A minibinder against general transcription factor IIE subunit 1

Target sequence: MADPDVLTEVPAALKRLAKYVIRGFYGIEHALALDILIRNPCVKEEDMLELLKFDRKQLRSVLNNLKGDKFIKCRMRVETAADGKTTRHNYYFINYRTLVNVVKYKLDHMRRRIETDERDSTNRASFKCPVCSSTFTDLEANQLFDPMTGTFRCTFCQTEVEEDESAMPKKDARTLLARFNEQIEPIYELLRETEDVNLAYEILEPEPTEIPSLKQSSQIT

Starting binder, 65 residues: MKTQLEKLYEKAKELAKENGLDYSKFTAGSGSYTLSFDVLEEYDKQEEEFDFISDLLLKFAQEQN

Co-folded model of the target and the binder:
């Protein structure tokens, strides 16, 4: 008896997840290649060349980038013609098995990069003495605090220092991390929706797809 | 003489302008999380427009010699 929790079609949420990530973090050339693979589960390199009209080096660069990032897989298949001659073809398909984990990994890496960049920006001058024009970073501000008066004081002239708003963008009230977290919320919802999907073997290792537009063109002879 | 990729990026800029999308937000910048933020925000608001433009870009690519 077939397991009723095993999906035989790619859920729309997984396709949306792949589109979000590629459109957000890769180039147009990658997004178009992925769109072909979303529509056609298993496509040979020659058909992708015909659909995109890239030169072969450009297409291989795109495919190698996506394969190296574990978004797609490649399988070589040997095909025998009616005359007995064999031809080898590289077929590509989306790696739906690992897609959720790959996206989680990339988002975590981006978050860590943003945290590092925010730490570096807080080392910039954030306070300015109105009298001597000395500047101080947020980290130095802890050393400027005078508990007797409850104010921050310049270490050189003892004047109360002010936060230098000209040195800080007006959007610094919202950290880049907070903005990042807000903007990726649709992706996290898709990740939660797709975390526990169980995909049939036919999705994970699809059979070659005949592409309708090329099928009609190739039958002109 | 323009490569296929150059033609595609020029067409994407044209289509983005025609459909009210900011072209700079339509292209991904590897290693630029600021650009990535803008693209994700725009895509969430206008997913159908991005799908339509992607269809047009694929047709345009296939029509080139």
């Amino acid at each position: 008896m077939a397991d009723p929790d095993v999906l035989t079609e790619v859920p729309a949420a997984l396709k949306r997840l792949a589109k979000y990530v590629i459109r957000g973090f890769y180039g147009i050339e990658h997004a178009l290649a992925l769109d072909i693979l979303i529509r056609n589960p298993c496509v040979k390199e020659e058909d992708m060349l015909e659909l995109l009209k890239f030169d072969r080096k450009q297409l291989r660069s795109v495919l190698n980038n996506l394969k190296g990032d574990k978004f797609i897989k490649c399988r070589m298949r040997v095909e025998t013609a009616a005359d007995g001659k064999t031809t080898r073809h590289n077929y590509y398909f989306i790696n739906y098995r690992t897609l959720v984990n790959v996206v989680k990994y990339k988002l975590d890496h981006m978050r860590r990069r943003i945290e590092t960049d925010e730490r570096d920006s807080t080392n910039r001058a954030s306070f300015k003495c109105p009298v001597c024009s000395s500047t101080f970073t947020d980290l130095e501000a802890n050393q400027l605090f005078d508990p007797m008066t409850g104010t921050f004081r310049c270490t050189f002239c003892q004047t109360e220092v002010e936060e230098d708003e000209s040195a800080m963008p007006k959007k610094d009230a919202r950290t880049l991390l907070a903005r990042f977290n807000e903007q990726i919320e649709p992706i996290y919802e898709l990740l939660r929706e797709t975390e526990d999907v169980n995909l049939a073997y036919e999705i994970l290792e699809p059979e070659p797809t005949e592409i309708p537009s090329l099928k009609q063109s190739s039958q002109i002879t | 003489m323009k490569t296929q990729l150059e033609k595609l990026y020029e067409k994407a800029k044209e289509l983005a302008k025609e459909n009210g999308l900011d072209y700079s937000k339509f292209t991904a910048g590897s290693g630029s999380y600021t650009l990535s933020f803008d693209v994700l925000e725009e895509y969430d608001k206008q997913e159908e427009e991005f799908d339509f433009i992607s269809d047009l870009l694929l047709k345009f690519a296939q029509e080139q010699n």

The site was mostly helical. The binder's first helix lay against target I28, E29, L32 and the L52 to F54 stretch. Its second helix covered target Y20, F25, F180 and neighbouring residues, while its third offered acidic side chains to target R16, K19, R23 and R39 and leucines to target L32 and I36. All structures and outcomes here are computed predictions, with no binding measurements behind them. Each design was made from the current lead, meaning the best binder up to that point.

When D to E at position 44 was introduced into the starting binder, predicted binding improved. Binder D44 had hydrogen-bonded to target Y20 and rested against Y20 and P186. Glutamate gave up the hydrogen bond but still touched both, so its extra length may have suited that surface. This design became the current lead.

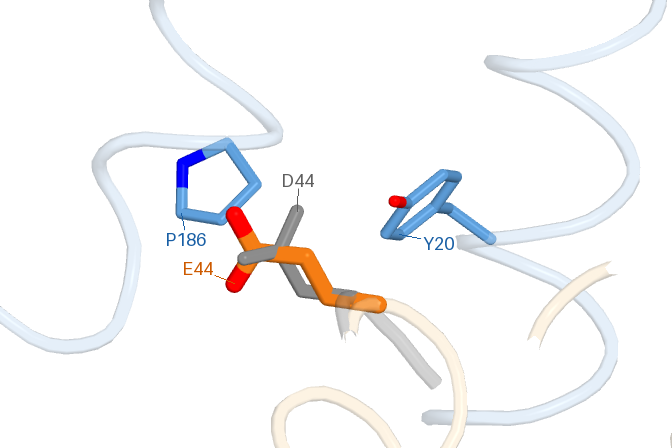
D to E at position 44, with the old side chain in gray, the new one in orange, and target Y20 and P186 in blue. These views use one predicted model apiece and draw its polar contacts as dashes; the text goes by what most predictions agree on, which may be fewer bonds.

The design with Q to E at position 4 and S to T at position 54 was expected to bind far more weakly than the current lead. Binder Q4 had hydrogen-bonded to the backbone of target L52 and leaned on K53 and F54, while binder S54 had hydrogen-bonded to target R23. The altered binder could not be placed reliably, and this pair alone could not show which change was responsible.

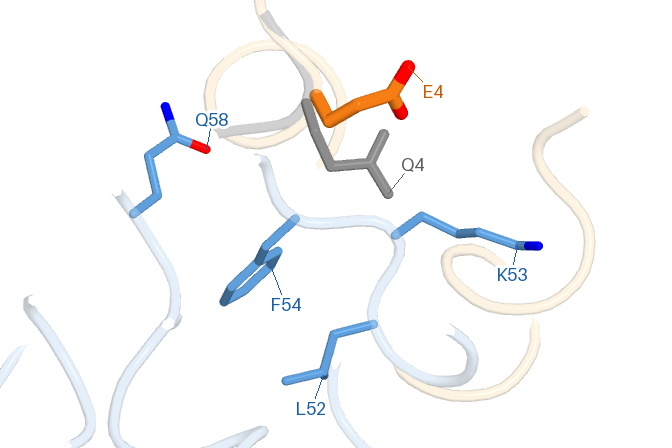
Q to E at position 4, with target L52, K53, F54 and Q58.

With F to L at position 37, the predicted interface was worse than that of the current lead. The phenyl ring had nestled among target M110, F180, Q183 and I184. Leucine reached only F180 and Q183, which suggests it was too small to fill this largely hydrophobic patch.

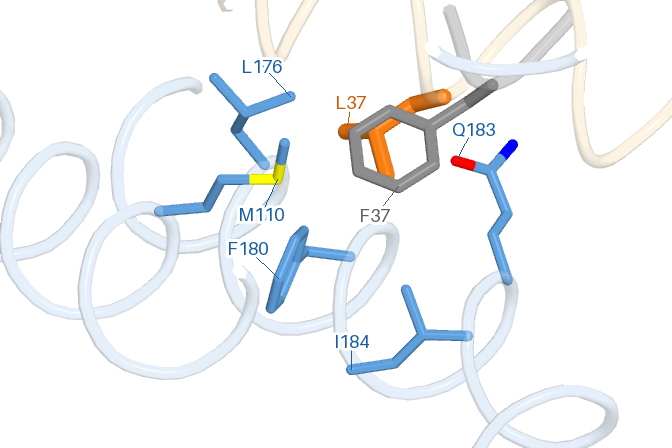
F to L at position 37, with target M110, F180, Q183 and I184.

Introduced into the current lead, L to A at position 5 was a large setback for modelled binding. Leucine had rested against target E29, whereas alanine only grazed target Q58. The first helix probably needed that bulk to sit snugly.

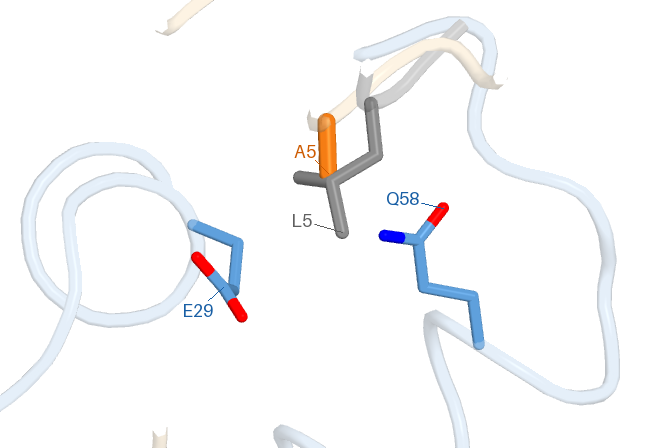
L to A at position 5, with target E29 and Q58.

For Q to E at position 4 alone, predicted binding was far lower, and again no reliable bound arrangement emerged. The change at position 54 was therefore not needed for the earlier loss. Glutamine's amide can donate a hydrogen bond to a backbone carbonyl such as that of target L52, and charged glutamate cannot, a plausible cause.

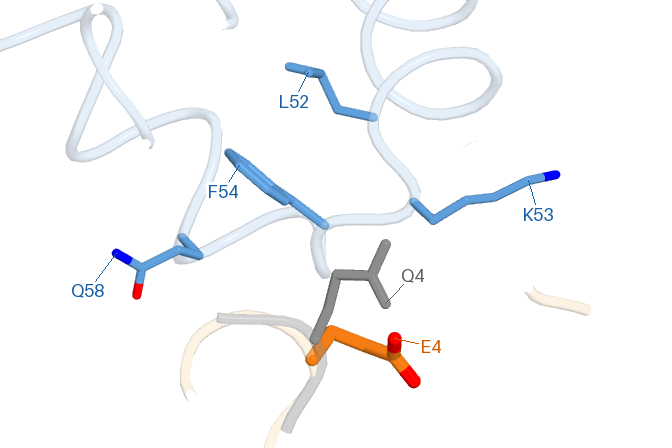
Q to E at position 4, with target L52, K53, F54 and Q58.

The binder bearing Q to F at position 64 fell far short of the current lead in the predictions. Glutamine had only brushed target K53, and phenylalanine settled against it. Elsewhere, binder L35 gained target I114 and F180 while binder L40 lost target Y20. These mixed shifts did not explain so large a drop.

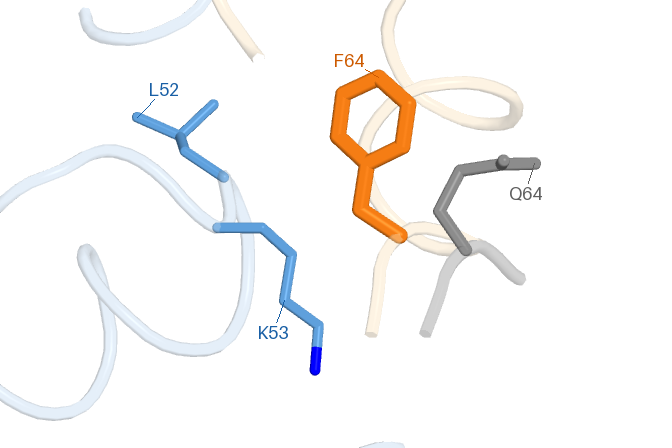
Q to F at position 64, with target L52 and K53.

When Y to F at position 9 was introduced, computed binding was greatly weakened. Tyrosine had lain against target I28 and E29, hydrogen-bonding to the I28 backbone and to E29. Without the hydroxyl, both bonds vanished and the ring hardly reached I28, so those bonds seemed to be what held an aromatic ring in place here.

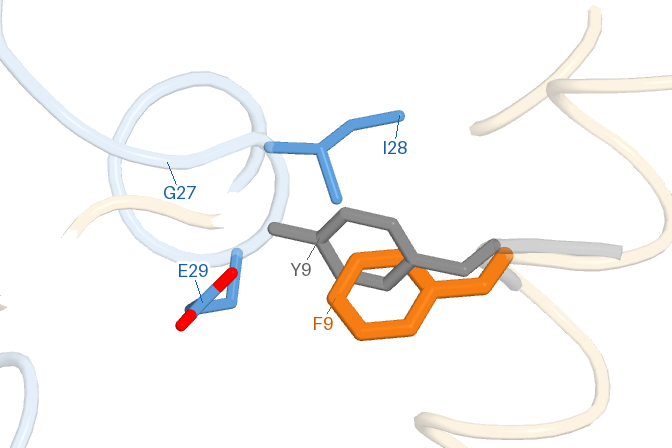
Y to F at position 9, with target G27, I28 and E29.

The design with S to V at position 32 was expected to bind more weakly than the current lead. This loop serine had skimmed target F25 and Y26, and valine added only equally faint contacts with target N65 and D69. The contacts gave no clear cause, though a branched side chain may have disturbed the loop's shape.

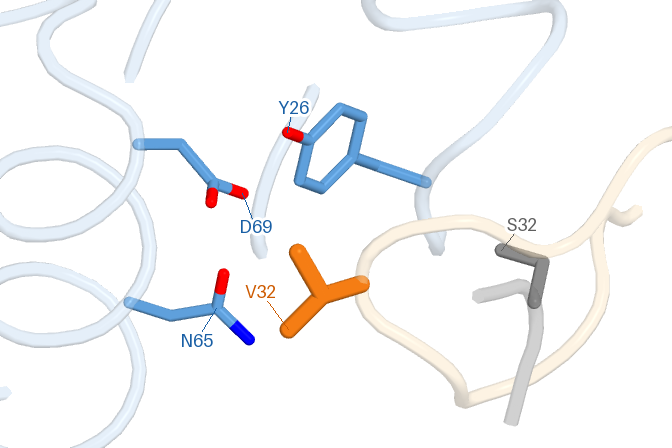
S to V at position 32, with the old binder laid onto the new pose, beside target Y26, N65 and D69.

With L to K at position 58, the modelled interface was far worse than that of the current lead. Leucine had contacted target I36. Lysine instead lay against target L32 and formed a salt bridge with D35, but came close to the positive R39. The new ion pair apparently could not repay that repulsion and the loss of a hydrophobic side chain.

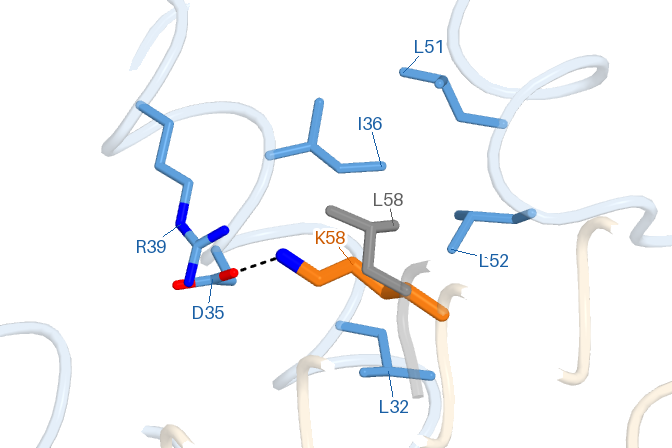
L to K at position 58, with target L32, D35, I36 and R39.

Introduced into the current lead, A to M at position 28 was a setback for predicted binding. Alanine had sat lightly against target R23 through Y26, while methionine found no lasting contact. There was probably too little room for a long side chain. The current lead still carried only E44 as a change.

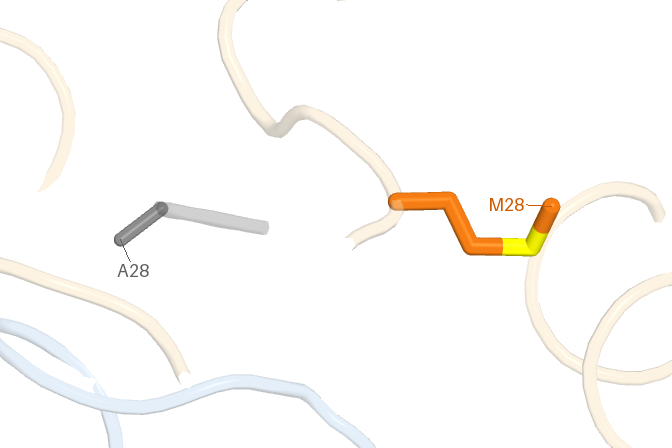
A to M at position 28, with the old binder laid onto the new pose and no target residue near enough to draw.

For S to D at position 36 together with F to Y at position 50, predicted binding was higher. Binder D36 kept the backbone hydrogen bond that serine had made with target G24. Binder F50 had rested on target R23, and Y50 hydrogen-bonded to it through its own backbone. Binder F26 also gained a backbone hydrogen bond to target R23, and binder T27 met target R23 and G27, suggesting a better seated loop. Neither change could be credited alone, and both entered the current lead.

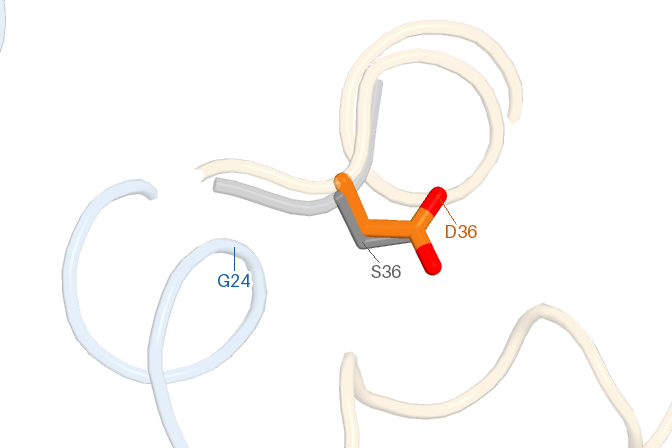
S to D at position 36, with target G24.

The binder bearing Q to L at position 4 was predicted to underperform the current lead by a wide margin. Leucine preserved the contacts with target K53 and F54 but lost the hydrogen bond to the L52 backbone. Like glutamate, it lacks a side-chain donor, which strengthened the case that this bond mattered.

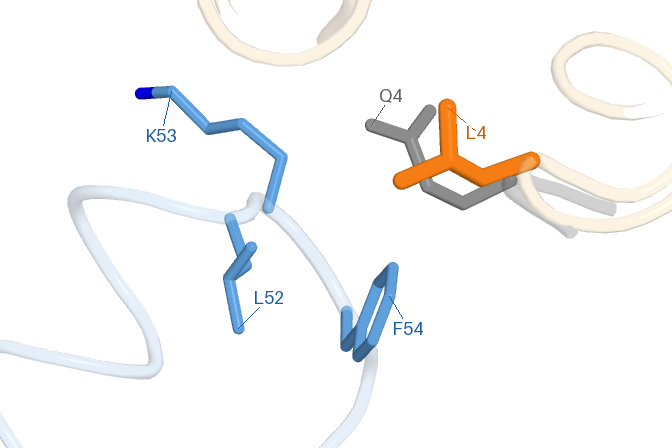
Q to L at position 4, with target L52, K53 and F54.

When E to K at position 44 was introduced, modelled binding improved. Lysine lay against target Y20 and P186 as glutamate had. Binder E47 gained a hydrogen bond to target Y20, while binder Y9 lost its bond to the target I28 backbone. The progression from D to E to K suggested that reach mattered here and a negative charge was unnecessary. K44 was carried forward.

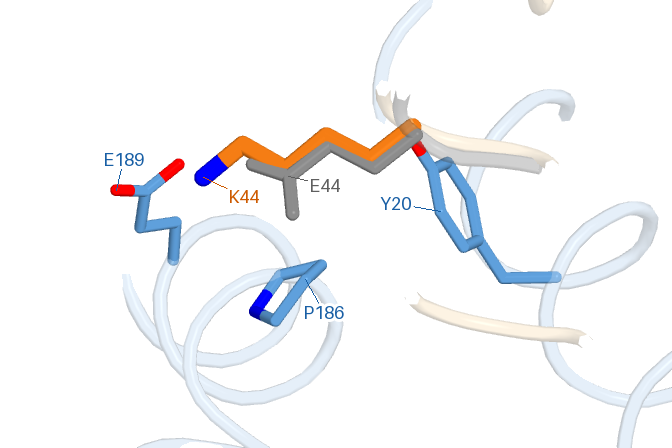
E to K at position 44, with target Y20, P186 and E189.

The design with A to W at position 28 was expected to bind far more weakly than the current lead. By now alanine was tucked against target G24 and F25, with backbone-to-backbone hydrogen bonds to R23 and Y26. Tryptophan lost those bonds and made only glancing contacts. As with methionine, bulk probably kept the loop's backbone away from the target.

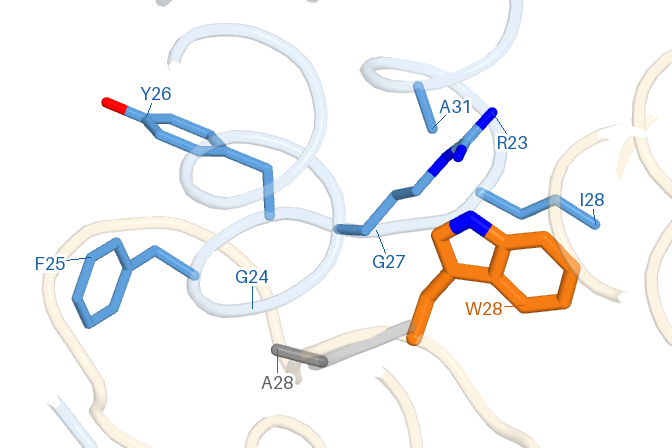
A to W at position 28, with target R23 through I28 and A31.

With A to V at position 61, the predicted interface was about equal to that of the current lead. Valine kept alanine's contact with target L52 and also reached L32. This hydrophobic spot seemed to accept a little more bulk without rewarding it, and A61 stayed.

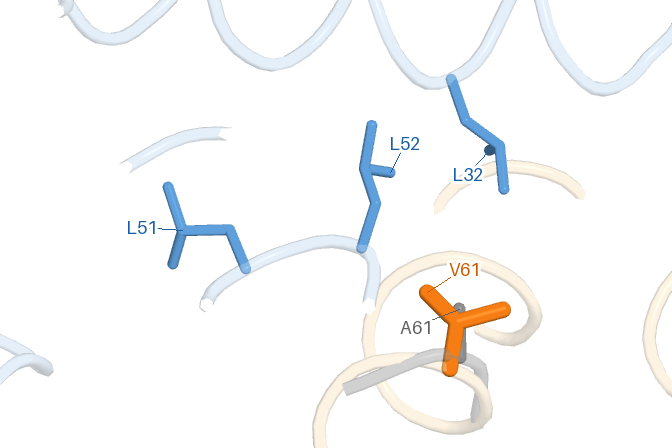
A to V at position 61, with target L32, L51 and L52.

Introduced into the current lead, Y to M at position 9 was roughly neutral for computed binding and was not kept. Methionine lost the hydrogen bond to target E29 but stayed against I28. Its flexibility may have preserved packing that phenylalanine could not. The comparison was imperfect, however, because tyrosine in this lead had already lost its bond to the I28 backbone.

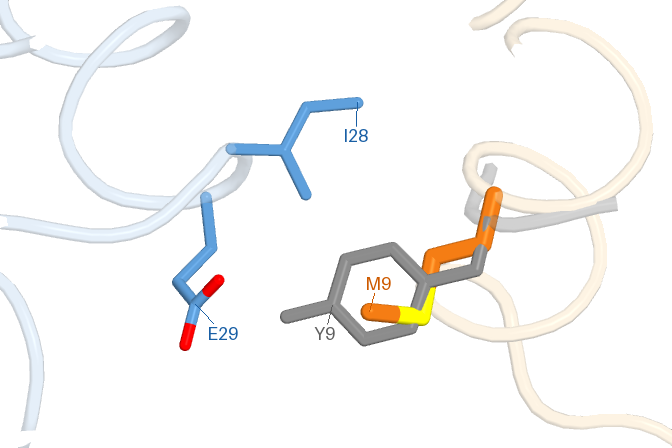
Y to M at position 9, with target I28 and E29.

For Q to E at position 4, now made in the updated lead, predicted binding was far lower. Glutamate still touched target K53 but lost both F54 and the hydrogen bond to the L52 backbone, again consistent with a need for a donor.

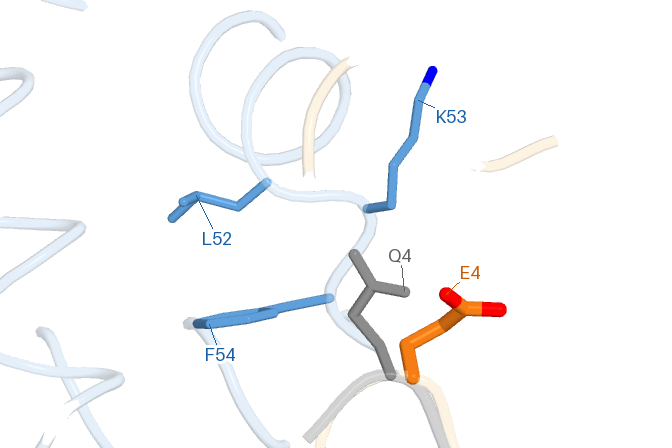
Q to E at position 4, with target L52, K53 and F54.

The binder bearing F to Y at position 37 and D to E at position 51 underperformed the current lead in the predictions. Tyrosine kept target F180, Q183 and I184 and added M110. Glutamate kept the salt bridge to target K19 and added one to R23, but approached the negative D35. Either that repulsion or a hydroxyl in a hydrophobic patch could have outweighed the gains, and neither change was tried alone.

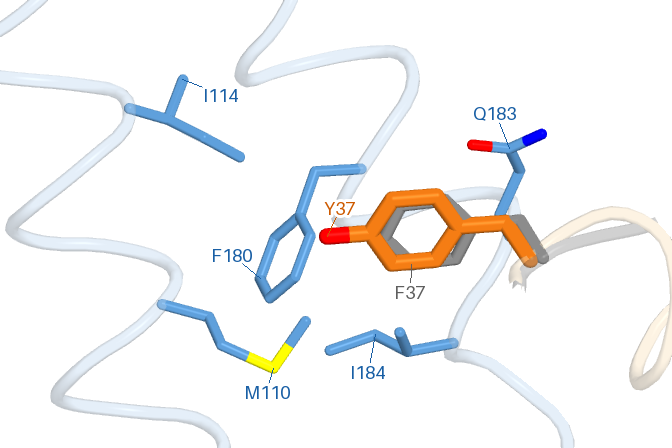
F to Y at position 37, with target M110, I114, F180, Q183 and I184.

The best design overall carried S to D at position 36, D to K at position 44 and F to Y at position 50. It was predicted to bind far better than the starting binder, and its interface was modelled with confidence.

Final sequence: MKTQLEKLYEKAKELAKENGLDYSKFTAGSGSYTLDFDVLEEYKKQEEEYDFISDLLLKFAQEQN

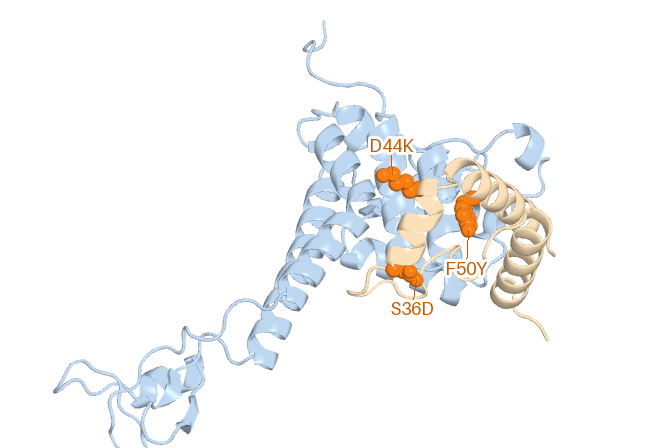
The final complex, with the target in pale blue, the binder in pale orange and side chains that differ from the start as orange spheres.

On the binder's first helix, the predictions favored glutamine at position 4 to hydrogen-bond to the target L52 backbone, leucine over alanine at 5, and tyrosine or methionine at 9 against target I28. In the loop they favored a small residue at 28, where the backbone paired with target R23 and Y26. Further along, they preferred phenylalanine at 37 against target F180 and I184, a long side chain such as lysine at 44 over target Y20 and P186, and leucine at 58 against target L32 and I36. Binder D36 and Y50 helped as a pair. Acidic residues at 47, 51 and 55 met target R16, K19 and R39, though their charges were never removed to test them.

The predictions argued against losing the donor at binder position 4, shrinking 5 or 37, enlarging 28, and placing phenylalanine at 9 or 64, valine at 32 or lysine at 58. An added contact or salt bridge was not enough by itself, particularly when it brought like charges together.